Engineer: The target is ribosomal RNA large subunit methyltransferase H from Rhodopseudomonas palustris.

Target sequence: MRLSVIAIGRLKQGPERELAERYRERFDETGRKLGFRGLEVHEIAESRARDVPTRMAEEAAAMVALVPERAMLVAMDERGQNLDSIGFAQKLAGWRDQSVPQTIFLIGGADGLSPELRRKAKLSVSFGAATWPHQMLRVMLLEQIYRAATILAGHPYHRA

Starting minibinder: GARELAQEIYDYFAPIVAAKKAEYPDDPDAMEALDAADQYGEPLFTMADHYTDDPEAKRSGLYMIADLMQLYLDSI

Computed backbone of the complex, before any changes:
């Protein structure tokens, strides 16, 4: 199963981008033995439209263009399910074992994900009832994806 | 708990950042990096209080913030 992150907004050069790439690379190394075919990050520029509905529609259209028909969609949403690291790992393993070809994590822009994309998502995931810095949310997601691979591999990174 | 760990990380980094600001007062790139490290002070407590009810995920998130702060310090 392939994994992708589609995110609205670009990480600037700096520690957040470096740490996010470190977790992406670590997942690729650990995941190869677990039936994962890599983790890709696709960045989409924020819409420059002046009104919220137009920004959301432009961002949603750009995200949808990257989504294949048979993808498992996971929305990153503050109102989503708050999974522990074991529960998150079990979701990934379950979709892999069901022969899902790709799982895609969606990170919206400042206005959030469109209602259309939220409805298409099979699962919505929250990192708790808090607003996170945009740069931090991406690093948090990539760390959790790597942690899930370590749980499935029995690697000492996750100590339950 | 997670609040105590957040306080320990804060207490470790805050004086280091302050001392580095005093060491490089005329270096705008160093000051930008030190200000970026400072911005992660409040997220330590947001992580401890609000991230998830999973103690291991909170611990990992707190160490992720510590890694970001350290990487900003190493960039100087």
């Amino acid at each position: 199963m392939r994994l992708s992150v589609i995110a609205i907004g670009r990480l600037k050069q700096g520690p957040e981008r470096e740490l996010a790439e470190r977790y992406r690379e670590r997942f690729d190394e650990t995941g190869r033995k677990l039936g994962f075919r890599g983790l890709e990050v696709h960045e989409i520029a924020e819409s420059r439209a002046r009104d919220v509905p137009t920004r959301m529609a432009e961002e949603a259209a750009a995200m949808v263009a990257l989504v294949p028909e048979r993808a498992m969609l996971v929305a990153m949403d503050e109102r989503g399910q708050n999974l522990d690291s074991i529960g998150f790992a079990q979701k990934l393993a379950g979709w892999r074992d069901q022969s899902v070809p790709q799982t895609i994590f969606l990170i919206g822009g400042a206005d959030g994900l469109s209602p259309e994309l939220r409805r298409k998502a099979k699962l919505s995931v929250s990192f708790g009832a808090a607003t996170w810095p945009h740069q931090m949310l991406r690093v948090m997601l990539l760390e959790q994806i790597y942690r899930a691979a370590t749980i499935l591999a029995g690697h000492p990174y996750h100590r339950a | 708990g997670a609040r105590e760990l957040a306080q320990e990380i804060y207490d470790y980094f805050a004086p280091i950042v302050a001392a580095k600001k005093a060491e490089y007062p005329d270096d705008p790139d160093a000051m930008e990096a030190l200000d970026a490290a400072d911005q992660y002070g409040e997220p330590l407590f947001t992580m401890a209080d609000h991230y998830t009810d999973d103690p291991e995920a909170k611990r990992s998130g707190l160490y992720m913030i510590a890694d970001l702060m350290q990487l900003y310090l190493d960039s100087i």

Every structure and outcome here is computed rather than measured, with each effect drawn from comparing predicted interfaces.

How do you rate Met64→Leu, in the binder's third helix?

Analyst: Neutral for predicted binding, most likely. Methionine lies against target Met136, Val139 and Met140, while the shorter leucine reaches only Val139. The reduced coverage has no evident cost, and the starting design remains the running best.

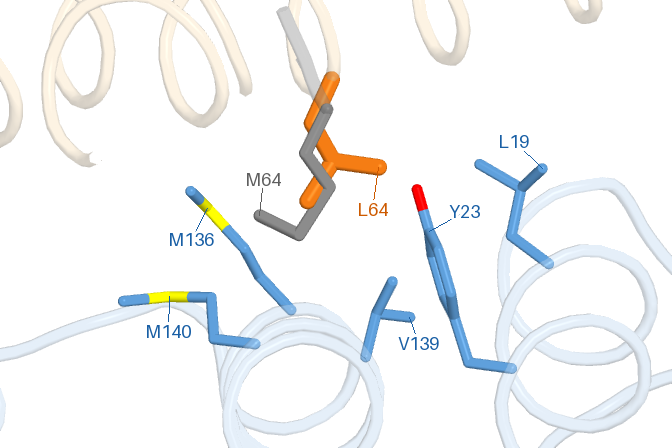
Binder Met64→Leu near target Met136, Val139 and Met140, with the old side chain gray, the new one orange and target residues blue. Only one of the repeated predictions is pictured each time, with dashes for its possible hydrogen bonds; the text counts only contacts that most of the models share.

Engineer: Quick check on Tyr40→Lys, in the binder's second helix: gain, loss, or wash?

Analyst: A predicted gain. Tyrosine's hydrogen bond to target Glu16 becomes a salt bridge, and pairing opposite charges plausibly accounts for the benefit. Lys40 joins the running best.

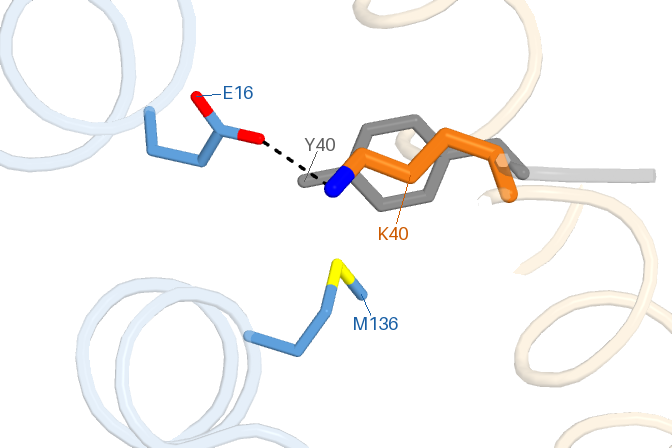
Binder Tyr40→Lys beside target Glu16 and Met136.

Engineer: Say whether Pro43→Arg, in the same helix, raises binding.

Analyst: It doesn't; predicted binding is flat. Arginine keeps proline's contact with target Met136 and extends to Pro133, while binder Thr52 gains a hydrogen bond to the backbone of target Leu83. Those additions bring no clear advantage, so the running best keeps proline.

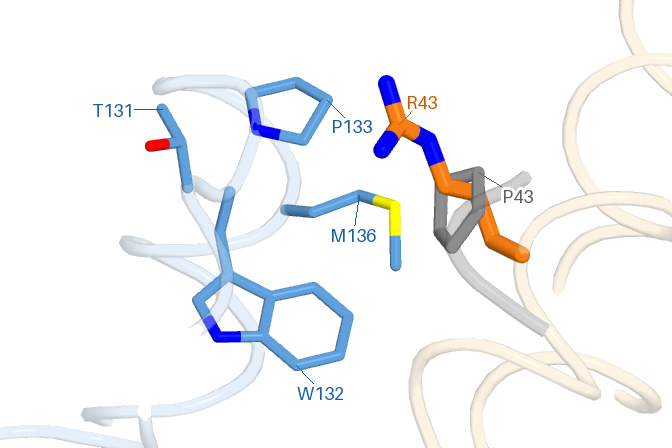
Binder Pro43→Arg near target Trp132, Pro133 and Met136.

Engineer: Rate Ala37→Val together with Lys40→Tyr, both in the binder's second helix.

Analyst: Most likely beneficial, by the prediction, and both enter the running best. The restored tyrosine trades the salt bridge for a hydrogen bond to target Glu16 and also leans on Met136. Neither residue at binder position 37 touches the target steadily.

Yet Val37 is now the only difference from the start, which this variant surpasses. Valine may act indirectly, perhaps through how the helix sits, but the contacts don't establish that.

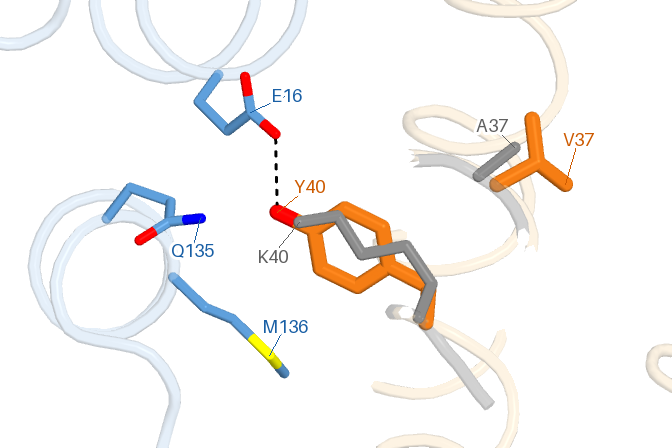
Binder Lys40→Tyr and Ala37→Val, with target Glu16, Gln135 and Met136.

Engineer: Pro43→Arg on this updated binder: gain, loss, or wash?

Analyst: A modelled gain, and Arg43 is carried forward. Here proline meets only target Pro133, whereas arginine spans Pro133 and Met136, probably using its long hydrocarbon stem. In the binder's loop, Thr52 and Asp54 gain hydrogen bonds to the target backbone at Leu83 and Ser85, respectively. The same substitution is neutral alongside Ala37 and Lys40, so its value seems to depend on its neighbours.

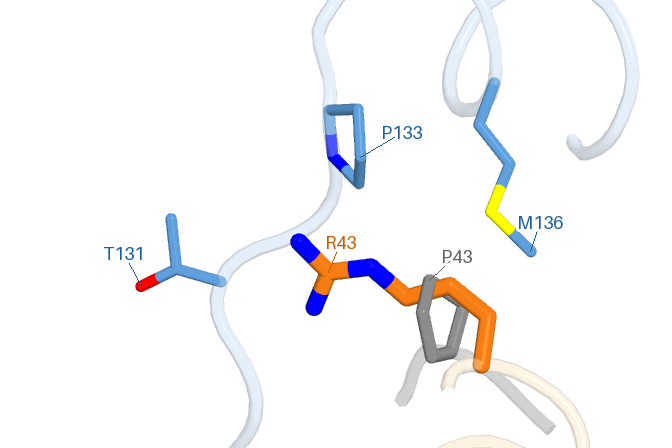
Binder Pro43→Arg beside target Thr131, Pro133 and Met136.

Engineer: Does Tyr51→Met, in that binder loop, raise binding?

Analyst: It doesn't; it lowers predicted binding, so Tyr51 stays. Tyrosine nestles among target Phe127, Trp132 and Met140 and hydrogen-bonds to Gln144. Methionine only grazes them. This site appears to suit a broad ring with a polar tip better than a flexible nonpolar chain.

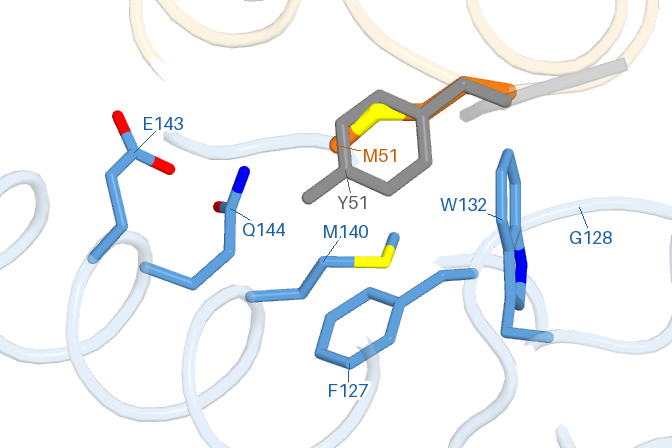
Binder Tyr51→Met among target Phe127, Trp132, Met140 and Gln144.

Engineer: How do you rate Thr52→Lys, next along the loop?

Analyst: Probably neutral in the prediction. Threonine hydrogen-bonds to target Asn82 and the Leu83 backbone. Lysine keeps the Leu83 bond, adds one to the target's Ser126 backbone, and rests against Asn82 and Gln144. The exchange seems to balance out, leaving the running best unchanged.

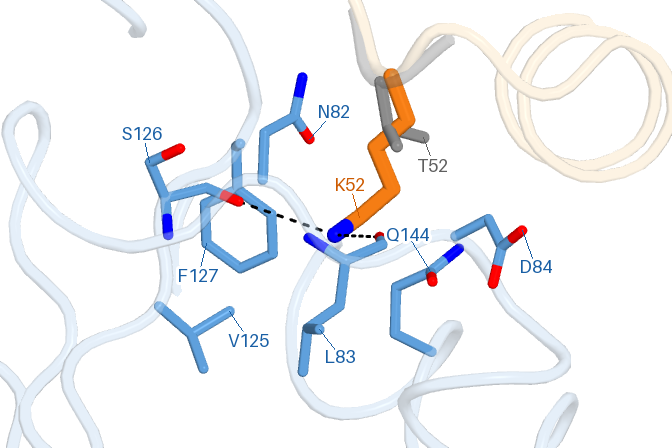
Binder Thr52→Lys near target Asn82, Leu83, Ser126 and Gln144.

Engineer: Take Thr52→Tyr in the binder's loop with Tyr72→Asn in its third helix: gain, loss, or wash?

Analyst: A large predicted loss, and neither is kept. Tyr52 touches target Asn82 and Leu83 without threonine's hydrogen bonds. Asn72 still meets target Pro15 and hydrogen-bonds to Glu16, but has no ring to lay against that glutamate. Binder Asp54 also loses contacts with target Asp84 and the Ser85 backbone. Either substitution, or both, could be responsible.

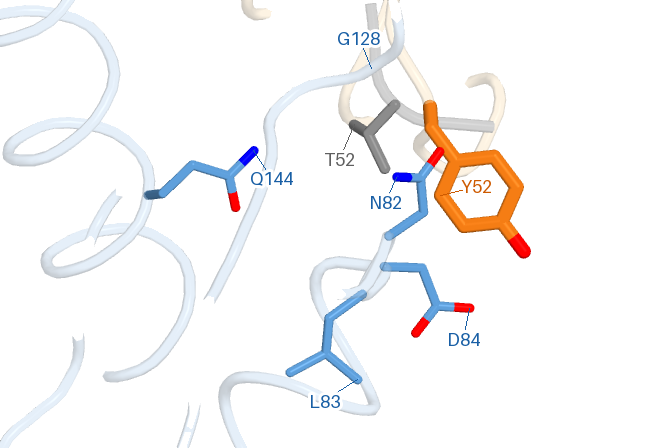
Binder Thr52→Tyr beside target Asn82, Leu83 and Asp84.

Engineer: Say whether Met64→Val, in the binder's third helix, raises binding.

Analyst: It doesn't; computed binding is about level, and methionine stays. In the running best, Met64 contacts target Tyr23, Val139, Met140 and Glu143. Valine retains only Tyr23 and Glu143. Binder Met47 picks up target Met140, which might offset the smaller side chain.

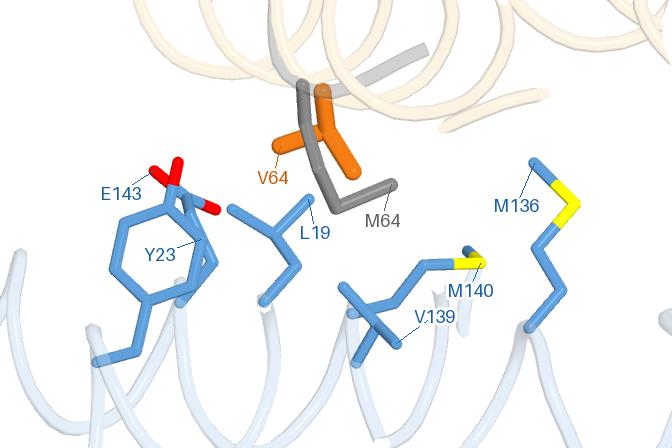
Binder Met64→Val among target Tyr23, Val139, Met140 and Glu143.

Engineer: Rate Val37→Ala in the binder's second helix, combined with Glu56→Ala in its third.

Analyst: Expected to be neutral, so the running best stands. Position 37 still has no stable target contact. Position 56 hydrogen-bonds to target Arg147 through its own backbone, which alanine can also do. Removing Val37 shows no cost here, though the paired substitutions could mask each other.

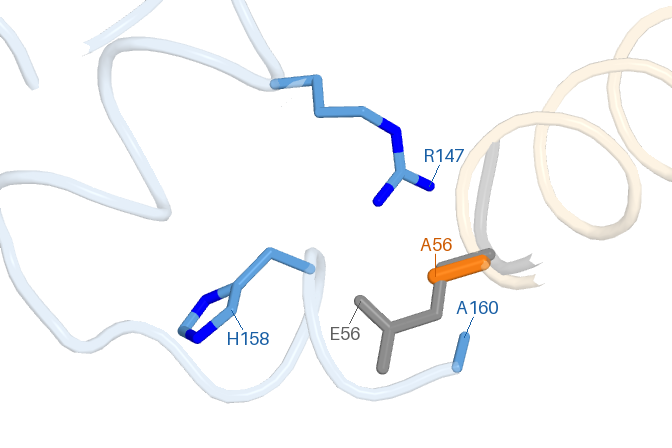
Binder Glu56→Ala near target Arg147, His158 and Ala160.

Engineer: Quick check on Asp53→Leu in the binder's loop plus Ser60→Trp in its third helix: gain, loss, or wash?

Analyst: A large modelled loss, and both are dropped. Asp53 only brushes target Asn82, and leucine finds no lasting partner. Ser60 hydrogen-bonds to target Glu143 and Arg147 and touches Tyr157, whereas tryptophan merely lies against Arg147. Binder Thr52 loses its hydrogen bonds too. A bulky ring at a snug polar site is a plausible cause, but this variant doesn't isolate it.

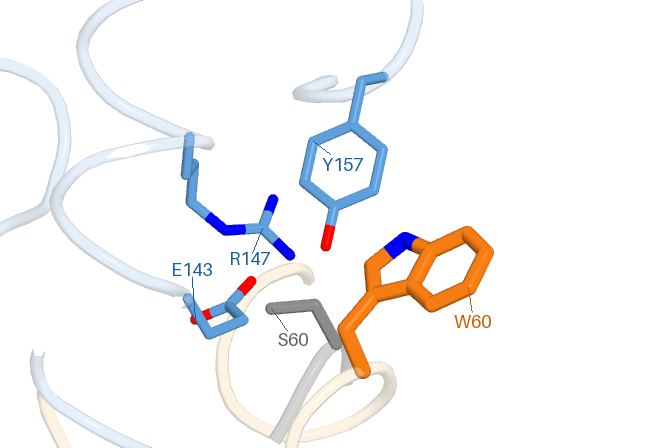
Binder Ser60→Trp beside target Glu143, Arg147 and Tyr157.

Engineer: Does Arg43→Met, in the binder's second helix, raise binding?

Analyst: No, predicted binding is flat, and Arg43 remains. Methionine preserves the contacts with target Pro133 and Met136 and adds Trp132. That an uncharged chain does about as well suggests this position depends more on reach and nonpolar surface than on positive charge.

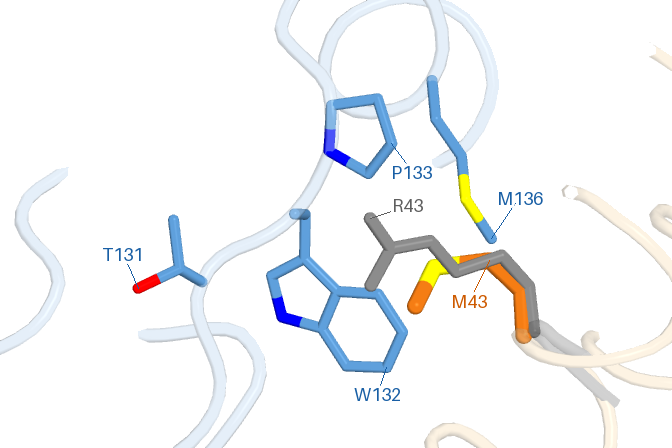
Binder Arg43→Met near target Trp132, Pro133 and Met136.

Engineer: Rate Leu68→Ile with Tyr72→Thr, both in the binder's third helix.

Analyst: Predicted to be very harmful, so neither is carried forward. Isoleucine meets the same target residues as leucine: Pro15, Glu16 and Leu19. Threonine hardly reaches Pro15 and gives up tyrosine's contact and hydrogen bond with Glu16. That points toward position 72, but both new residues branch close to the backbone, which helices tend to disfavor, and their effects can't be separated.

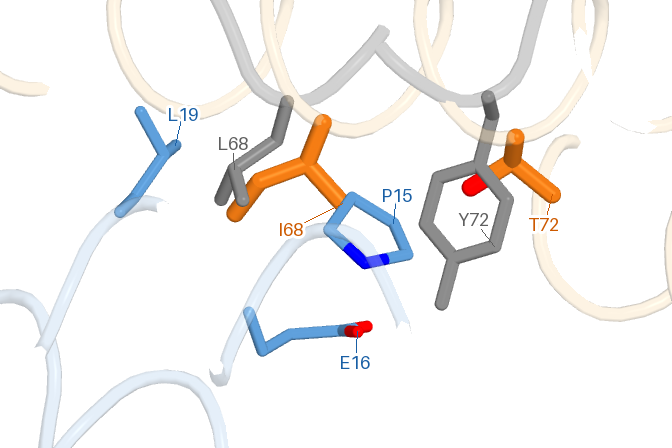
Binder Leu68→Ile and Tyr72→Thr, with target Pro15, Glu16 and Leu19.

Engineer: And binder Tyr72→Ile alone: gain, loss, or wash?

Analyst: A large loss in computed binding, so Tyr72 stays. Isoleucine still touches target Pro15 but no longer engages Glu16. This variant isolates position 72 and suggests that hydrophobicity alone is insufficient. Tyrosine probably suits the site because it offers both a flat surface and a hydroxyl, a combination that asparagine and threonine also lack.

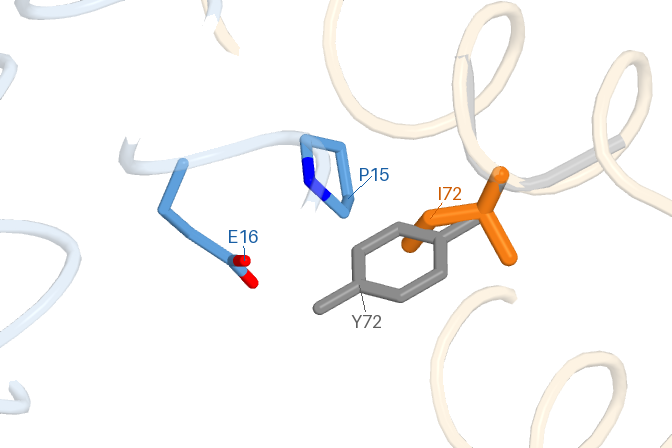
Binder Tyr72→Ile beside target Pro15 and Glu16.

Engineer: Say whether His50→Asn in the binder's second helix, with Glu56→Ala in its third, raises binding.

Analyst: It doesn't; the pair lowers predicted binding and is set aside. Asparagine keeps histidine's contact with target Ala130 and adds a backbone-to-backbone hydrogen bond with Ala129. Ala56 loses the backbone bond to target Arg147, and binder Thr52 loses its bonds to target Asn82 and Leu83. Ala56 is tolerated in the earlier pairing, which casts suspicion on Asn50 without settling the matter.

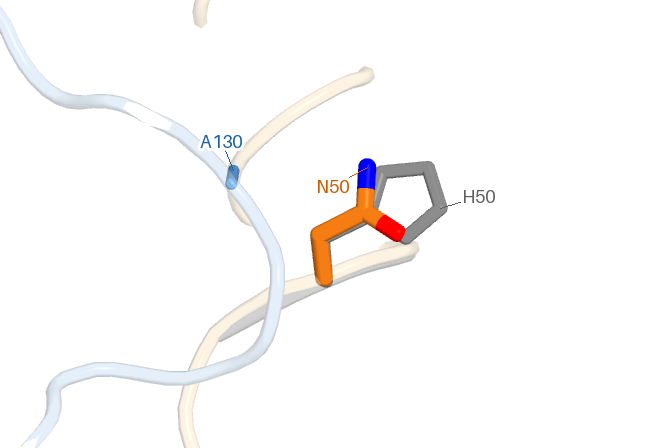
Binder His50→Asn next to target Ala130.

Engineer: How do you rate Met64→Ile, in the binder's third helix?

Analyst: Harmful to predicted binding, most likely, so Met64 is retained. Isoleucine keeps target Tyr23, Val139 and Glu143 but misses Met140. Leucine and valine also miss Met140 without penalty, so that doesn't explain the result. Binder His50 and Thr52 lose interactions as well, which may reflect a wider shift in fit.

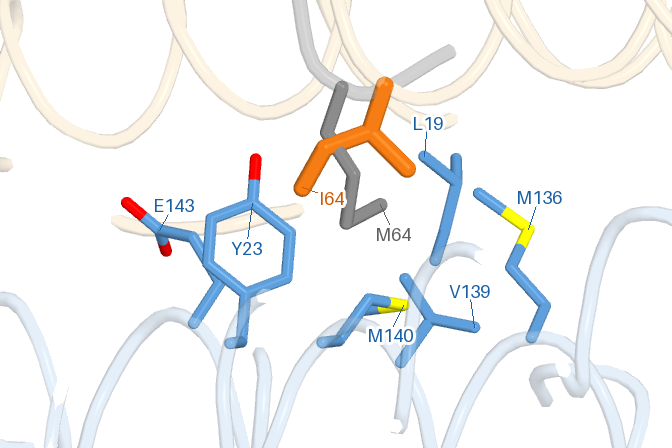
Binder Met64→Ile among target Tyr23, Val139, Met140 and Glu143.

Engineer: Quick check on Glu56→Asp, in the same helix: gain, loss, or wash?

Analyst: A predicted wash, with no change to the running best. Aspartate shortens the side chain but preserves the charge and the backbone hydrogen bond to target Arg147. That fits a position whose steady interaction comes from its main chain.

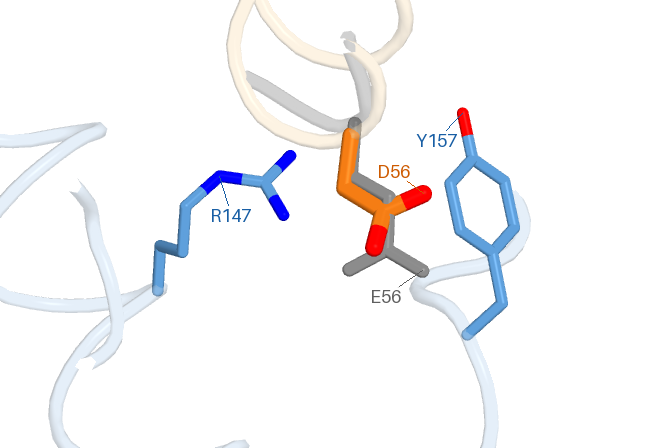
Binder Glu56→Asp near target Arg147 and Tyr157.

Engineer: Does Leu68→Tyr, also in the binder's third helix, raise binding?

Analyst: No, it sharply lowers expected binding, and Leu68 stays. Tyrosine keeps leucine's contacts with target Pro15, Glu16 and Leu19 and adds Val139. Elsewhere, some contacts appear, but binder Tyr40 parts from target Met136 and binder Tyr63 from target Arg159. The larger ring may nudge the helices out of their preferred fit.

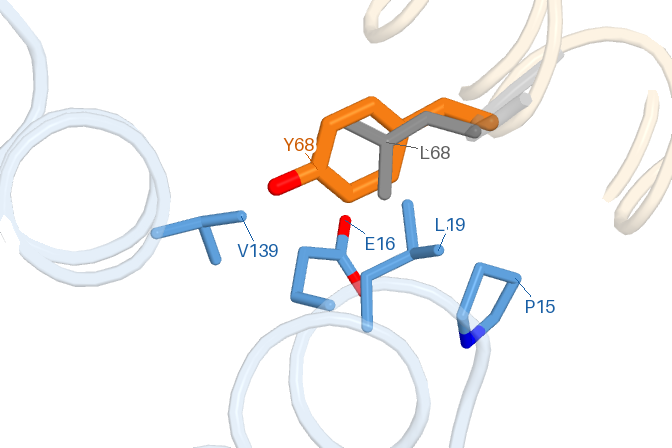
Binder Leu68→Tyr among target Pro15, Glu16, Leu19 and Val139.

Engineer: Which design comes out best overall?

Analyst: The one carrying Ala37→Val and Pro43→Arg, with position 40 back at its original tyrosine. It is predicted to bind far better than the start, and its interface is modelled with confidence.

Final sequence: GARELAQEIYDYFAPIVAAKKAEYPDDPDAMEALDAVDQYGERLFTMADHYTDDPEAKRSGLYMIADLMQLYLDSI

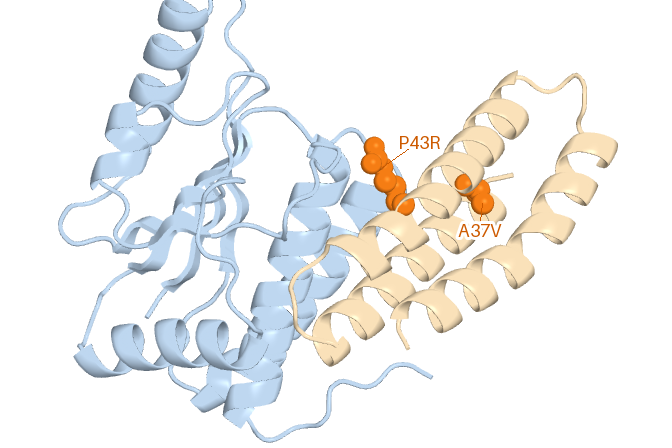
The whole final complex, with the target pale blue, the binder pale orange and the changed binder side chains, Val37 and Arg43, as orange spheres.

Engineer: What does this target want from a binder?

Analyst: The predictions favor tyrosines that combine ring contact with a hydrogen bond. Binder Tyr51 does this among target Phe127, Trp132, Met140 and Gln144, and binder Tyr72 at target Pro15 and Glu16. Nearby, they favor a medium-sized leucine at binder position 68 and a partner for target Glu16 at position 40.

A long side chain at binder position 43, arginine or methionine, covers target Pro133 and Met136, though arginine's benefit appears only alongside Val37 and Tyr40. Small polar residues complete the modelled interface: binder Thr52 and Asp54 along target Asn82 to Ser85, and binder Ser60 at target Glu143 and Arg147. The binder has some latitude, accepting lysine at 52, aspartate at 56, and leucine or valine at 64.

The predictions argue against removing the rings at binder positions 51 and 72, enlarging 68 to tyrosine, or placing isoleucine at 64. Tyrosine at 52, tryptophan at 60 and asparagine at 50 also look risky, although that evidence comes only from paired substitutions.